Q: The target is acylphosphatase from Paenibacillus: MVRKQIVFSGRVQNVGFRLEIYTIAERMKLTGRVQNLNDGSVEVEVQGEEQRISFLVHCMKSLKRASVKKVTMSDLPLNESEKDFTIVK

The starting nanobody, numbered sequentially like the target, is: QVQLVESGGGLVQAGGSLRLSCAASGRTFSIYTTGWFRQAPGKEREIVGAINLRENIEYYADSVRGRVTISRDYAQNTVYLQMNSLKPEDTAVYYCAAGVRKPGYVTITPSQYDYWGQGTQVTVSS

The two are predicted to dock like this:
């Protein structure tokens, strides 16, 4: 069980990117949140099994309707009360 | 087979900035990951940040997140560590390291790095 902050940079807004992250996170039983940032990137805080988080990142780097140019990752403290994955407006 | 040389350390006031360089030579085509580590007196060597050069994935330790940026110059086989808003607790010897094995994303464990530089001292005064 780990929690990570992940920032996807590139052509990643307005291409269904947050919805795809949400869909994969729900399928993989990951918790967290995803939001667009003002600089055009997408920020994810995601918690769960590390290999599943890695799979999520792989899927998003392969998404044909987007163009991921860079991925930035950091570890975060666990949020033991977190139960779902949400899209933050 | 890979040699790493750090430079750019020194004395800086709190709130200041420094840019460290890690110049690689030898079989540099074999490098997957470059990592920056630091070791303060009496403490274990700890990850500061790393870059998977082939996947363009960056990692930063929580203690430096937002204050540190890794960049690179492919032509010179050099990786940089830009440190801003420095604090006295950032005082340490900083090491660069190179991993030549393919990681899952980025390697943060010192034992997974194959080559190490000599270290460069960073001292942050209050």
């Amino acid at each position: 069980m780990v929690r990570k902050q992940i920032v996807f940079s590139g052509r990643v807004q307005n291409v269904g990117f947050r919805l795809e992250i949400y869909t994969i996170a729900e399928r993989m039983k990951l918790t967290g949140r995803v939001q667009n940032l003002n600089d055009g990137s997408v920020e994810v805080e995601v918690q769960g099994e590390e290999q599943r988080i890695s799979f999520l990142v792989h899927c998003m780097k392969s998404l044909k309707r987007a163009s991921v140019k860079k991925v930035t990752m950091s570890d975060l403290p666990l949020n033991e009360s977190e139960k779902d994955f949400t899209i933050v407006k | 087979q890979v040699q790493l040389v750090e430079s750019g350390g020194g004395l800086v006031q709190a709130g200041g900035s420094l840019r460290l360089s890690c110049a690689a030579s030898g079989r540099t085509f074999s490098i997957y990951t470059t990592g920056w580590f630091r070791q303060a007196p009496g403490k274990e060597r700890e990850i500061v940040g790393a870059i998977n050069l082939r996947e363009n994935i960056e990692y930063y330790a929580d203690s430096v997140r937002g204050r540190v940026t890794i960049s690179r110059d492919y032509a010179q086989n050099t990786v940089y560590l830009q440190m801003n808003s420095l604090k006295p607790e950032d005082t340490a010897v900083y090491y660069c390291a190179a991993g030549v094995r393919k990681p899952g994303y980025v390697t943060i464990t010192p034992s997974q790095y194959d080559y190490w530089g000599q270290g460069t001292q960073v001292t942050v005064s209050s």

All structures and binding effects here are computed, and none is measured.

What does E58->L do in the binder's CDR2?

A: Predicted binding is far weaker. E58 lies against the target's K70 and T72, forms a salt bridge with K70, and pairs its backbone with V71 and M73. The leucine variant has no reliable pose. Leucine could still make backbone hydrogen bonds, so the missing charge may be the problem.

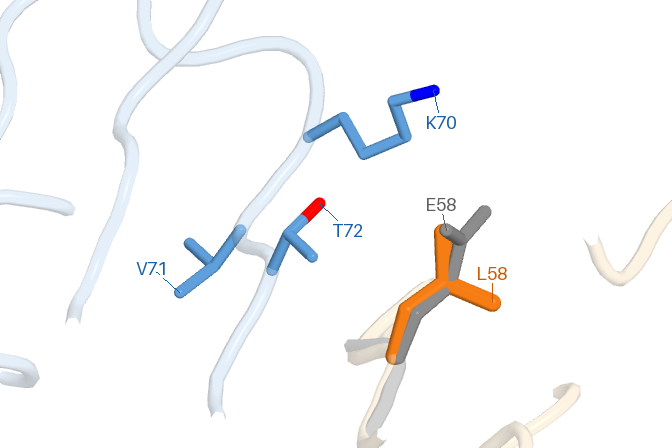
E58->L laid onto the earlier pose near the target's K70, V71 and T72, with the old side chain gray, the new one orange and target residues blue. In every panel, a dashed line is a polar contact in that particular model; some don't hold up in repeat predictions, and the text doesn't count them.

Q: What about Y59->T in CDR2 together with Y105->D in CDR3?

A: Predicted affinity decreases sharply, and the binder's placement becomes uncertain. In the template, Y59 covers the target's M73, S74 and D75 and hydrogen-bonds to D75. Y105 rests on the target's helix at S54 and V57, hydrogen-bonding to the backbone of S54 and H58. Both rings give way to small polar groups, and either loss could matter.

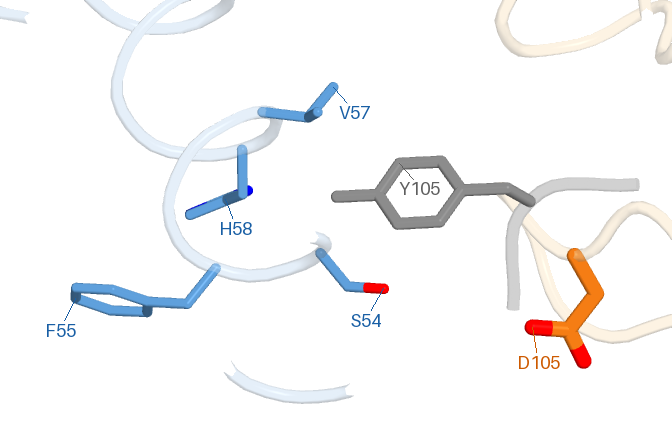
Y105->D laid onto the earlier pose, beside the target's S54, F55, V57 and H58.

Q: And Y59->V alone?

A: Again, predicted binding is greatly reduced, with no dependable pose. Valine lacks both the ring that spans the target's M73 to D75 and the hydroxyl that can bond to D75. This position probably needs tyrosine's reach.

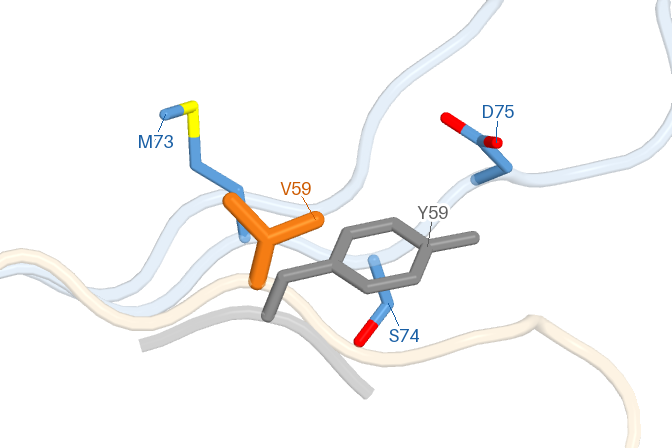
Y59->V with the target's M73, S74 and D75.

Q: How does E58->D fare?

A: The modelled interface deteriorates severely, leaving no convincing pose. Aspartate keeps the negative charge but is one carbon shorter. Charge alone is evidently insufficient, and glutamate's length may be needed to meet the target's K70 while lying across T72.

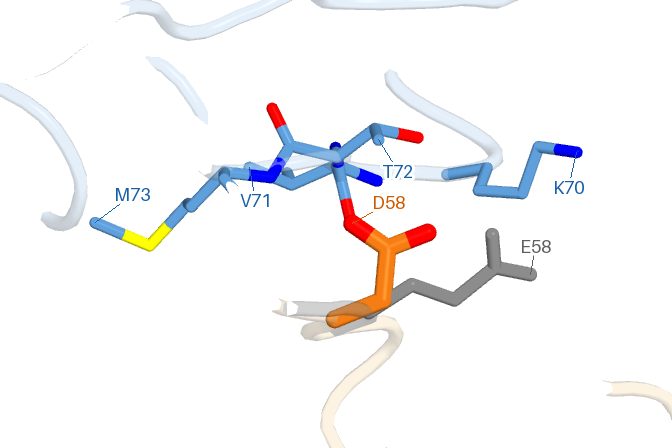
E58->D laid onto the earlier pose, next to the target's K70, V71, T72 and M73.

Q: What happens with R54->K in CDR2 and G104->I in CDR3?

A: Predicted affinity increases, and this variant becomes the template. Binder position 54 has no consistent target contact with either side chain. I104 grazes the target's S54, where glycine made no lasting contact, while Y59 stops packing against D75. Isoleucine might stiffen the loop, but the contacts explain little and neither swap can be credited alone.

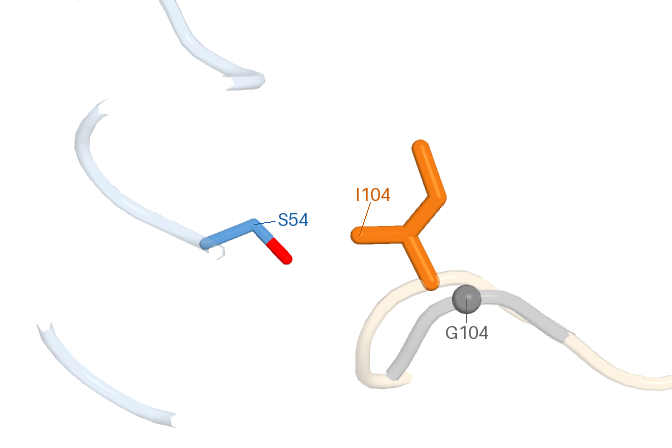
G104->I near the target's S54.

Q: What does N56->Y do in CDR2?

A: Predicted binding becomes much weaker. N56 hydrogen-bonds to the backbone of the target's K69 and pairs its own backbone with V71. With tyrosine, no clear pose emerges. A small amide seems better suited to this strand edge than a bulky ring.

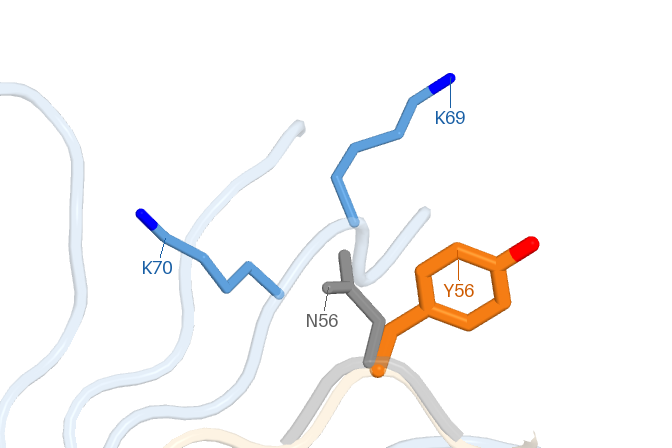
N56->Y beside the target's K69 and K70.

Q: And K102->P in CDR3?

A: Predicted binding is essentially unchanged, so the template keeps K102. Neither lysine nor proline makes lasting contact with the target here.

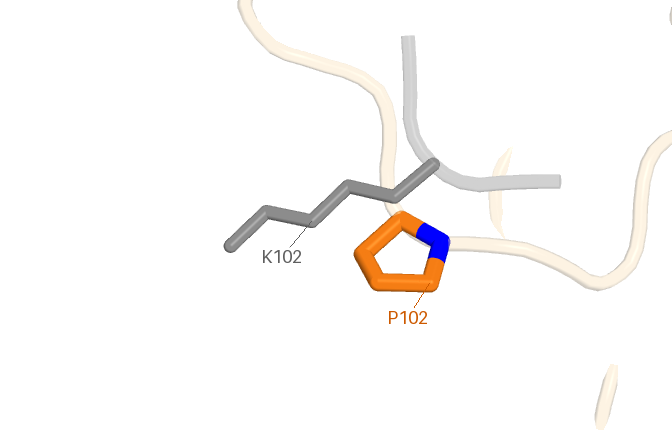
K102->P, with no target residue close enough to draw.

Q: How about Y59->L with Y105->V?

A: Predicted affinity decreases. L59 retains contact with the target's M73 but loses S74 and the hydrogen bond to D75. In this template, Y105 touches the target's K4, I53, S54, V57 and M73 and bonds to the backbone of E50 and S54; valine reaches only S54. The binder's I57 gains contact with the target's K61, but both smaller side chains cover less surface, which probably outweighs that.

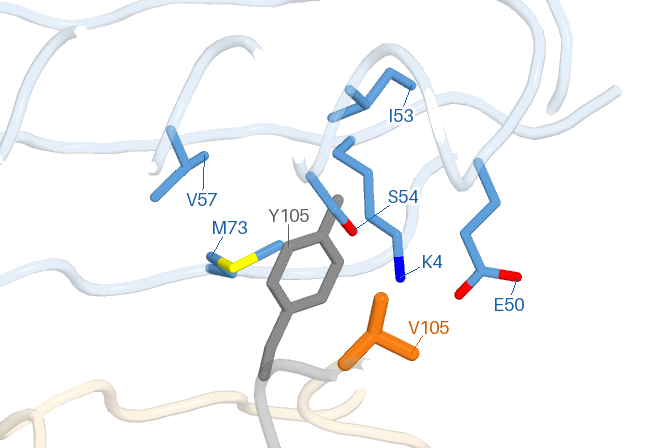
Y105->V among the target's K4, E50, I53, S54, V57 and M73.

Q: What comes of F29->S in CDR1?

A: The modelled interface improves, and S29 is carried into the template. Neither residue has a persistent target contact, so the contacts do not explain the gain. An indirect effect on loop shape is possible.

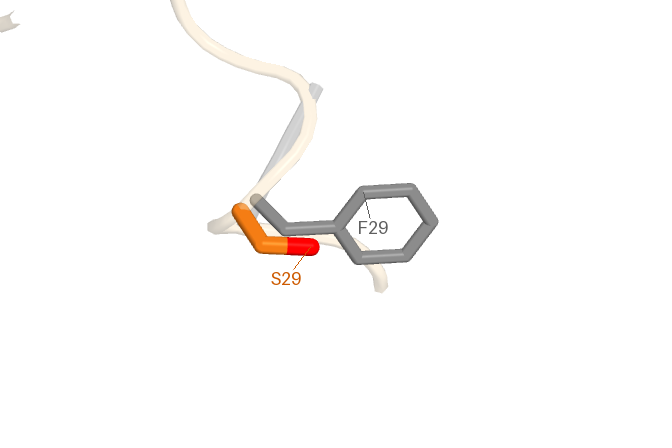
F29->S, with no target residue near enough to show.

Q: What about E55->D in CDR2 with Y105->W?

A: Predicted binding is much reduced. The shorter D55 keeps a backbone hydrogen bond to the target's K61 but loses the salt bridge with it. W105 keeps tyrosine's packing against the target's S54, V57 and M73, adds I53, and trades the hydrogen bond to the S54 backbone for one to E50. Either swap could contribute.

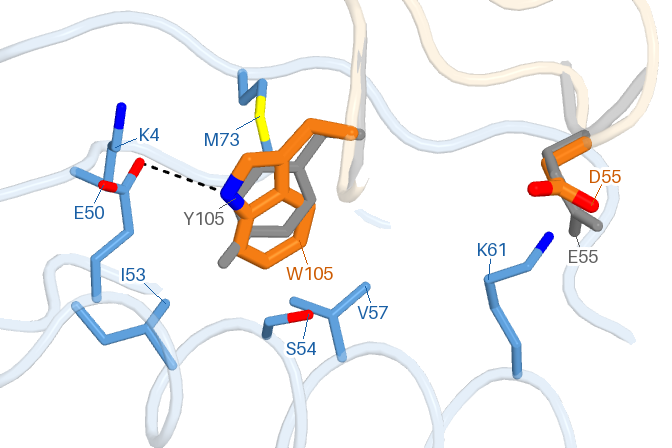
Y105->W and E55->D with the target's K4, E50, I53, S54, V57, K61 and M73.

Q: And Y105->W paired with I108->T, also in CDR3?

A: This gives weaker predicted binding. Tryptophan again bonds to the target's E50 and spreads over E50, I53, S54, V57 and M73, while T108 loses isoleucine's faint contact with the target's D75. Broader contact does not ensure a better design, though tryptophan is never tested alone.

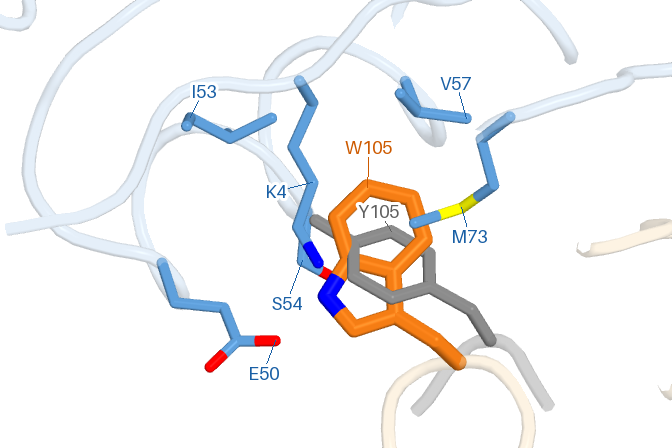
Y105->W against the target's K4, E50, I53, S54, V57 and M73.

Q: What do Y105->E and I108->A do?

A: The modelled interface deteriorates. E105 gives up tyrosine's packing and hydrogen bond and sits near the target's E50, where like charges probably repel. A108 loses the light touch on the target's D75. Elsewhere, the binder's R65 gains contact with the target's S74, and E55 loses its salt bridge to the target's K61. The two swaps cannot be separated.

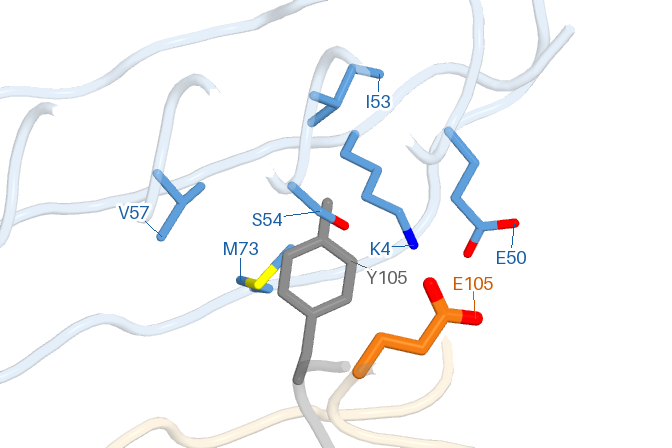
Y105->E near the target's K4, E50, I53, S54, V57 and M73.

Q: How does E58->V turn out?

A: Predicted affinity decreases steeply, and the pose is again unresolved. Valine generally suits strands, but it cannot form a salt bridge with the target's K70. Together with leucine and aspartate, it suggests a need for both length and negative charge.

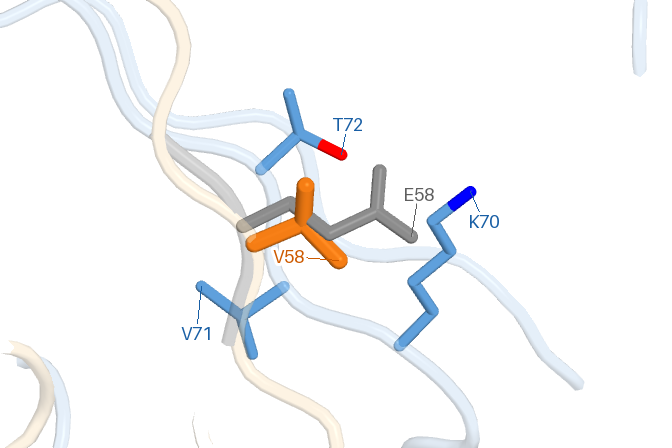
E58->V beside the target's K70, V71 and T72.

Q: And E55->Q with I108->T?

A: Predicted binding is reduced. Q55 keeps the backbone hydrogen bond to the target's K61 but, being neutral, loses the salt bridge. T108 again drops the slight contact with the target's D75. That swap also appears in one of the weaker tryptophan variants, so the lost charge cannot take all the blame.

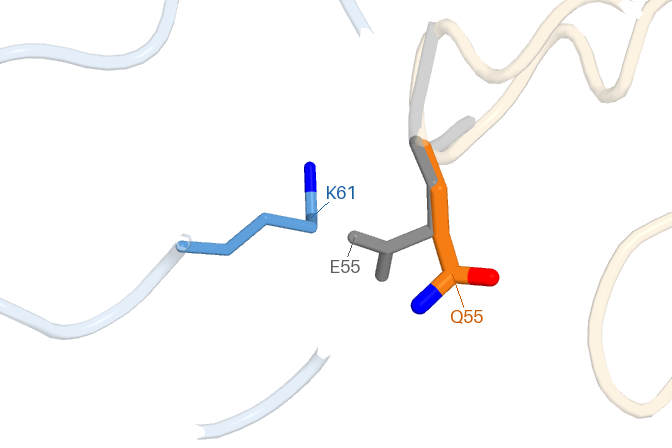
E55->Q next to the target's K61.

Q: What does N56->Y do now that the template carries S29?

A: Predicted binding is weaker, though this time a pose holds. Y56 preserves the backbone pairing with the target's V71 but loses the hydrogen bond to K69 and the packing against K70. Both tests suggest that asparagine's side chain helps secure this edge.

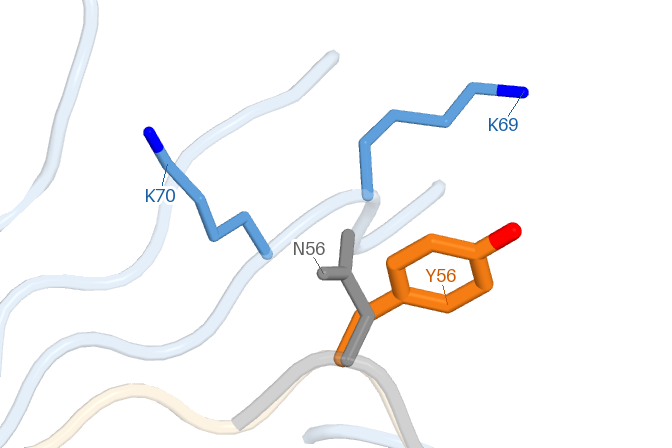
N56->Y alongside the target's K69 and K70.

Q: What about Y105->M?

A: Predicted affinity increases greatly, and this variant becomes the template. Methionine gives up the hydrogen bond to the backbone of the target's S54, keeps the packing against S54, V57 and M73, and adds K4. Its flexible, nonpolar chain may fit between helix and sheet better than a rigid ring. Meanwhile, the binder's E55 exchanges its salt bridge with the target's K61 for a hydrogen bond to H58, so that bridge appears dispensable here.

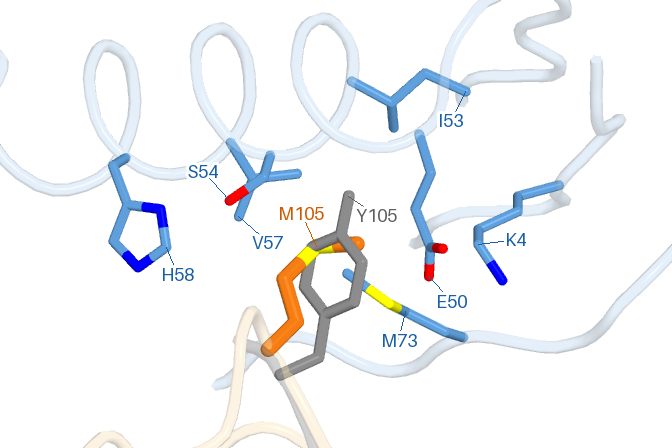
Y105->M among the target's K4, E50, I53, S54, V57, H58 and M73.

Q: Which design is best overall?

A: The one carrying F29->S, R54->K, G104->I and Y105->M, with far stronger predicted binding than the start and a confidently modelled interface.

Its sequence is: QVQLVESGGGLVQAGGSLRLSCAASGRTSSIYTTGWFRQAPGKEREIVGAINLKENIEYYADSVRGRVTISRDYAQNTVYLQMNSLKPEDTAVYYCAAGVRKPIMVTITPSQYDYWGQGTQVTVSS

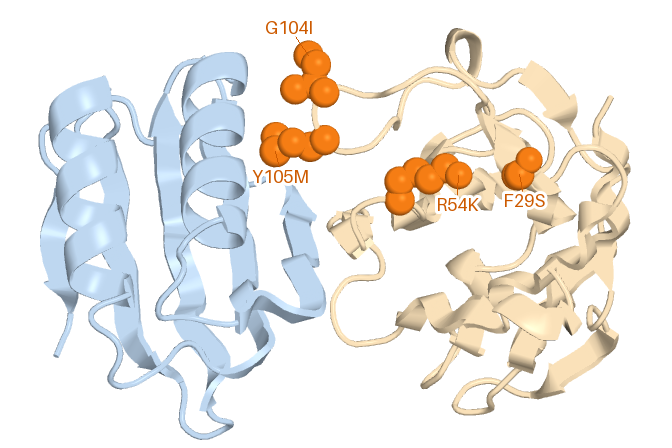
The final complex, with the target pale blue, the binder pale orange and the side chains that differ from the start as orange spheres.

Q: What does this target want from a binder?

A: The predictions favor a binder strand running along the target's K69 to D75, with backbone hydrogen bonds from N56, E58 and Y60. They favor a small amide at binder position 56 for the target's K69 backbone, glutamate at 58 for K70, and tyrosine at 59 for M73 to D75. The binder's I57, against the target's V71 and M73, and R65, bonded to Q5, also contribute contacts but are never varied.

On the helix side, they favor methionine at binder position 105, against the target's K4, S54, V57 and M73. Keeping E55 and I108 looks prudent, although both are changed only alongside other swaps.

The predictions argue against a bulky ring at 56, a shorter or uncharged residue at 58, and a small side chain at 59. More tentatively, they disfavor valine or tryptophan at 105, or an acid there, close to the target's E50.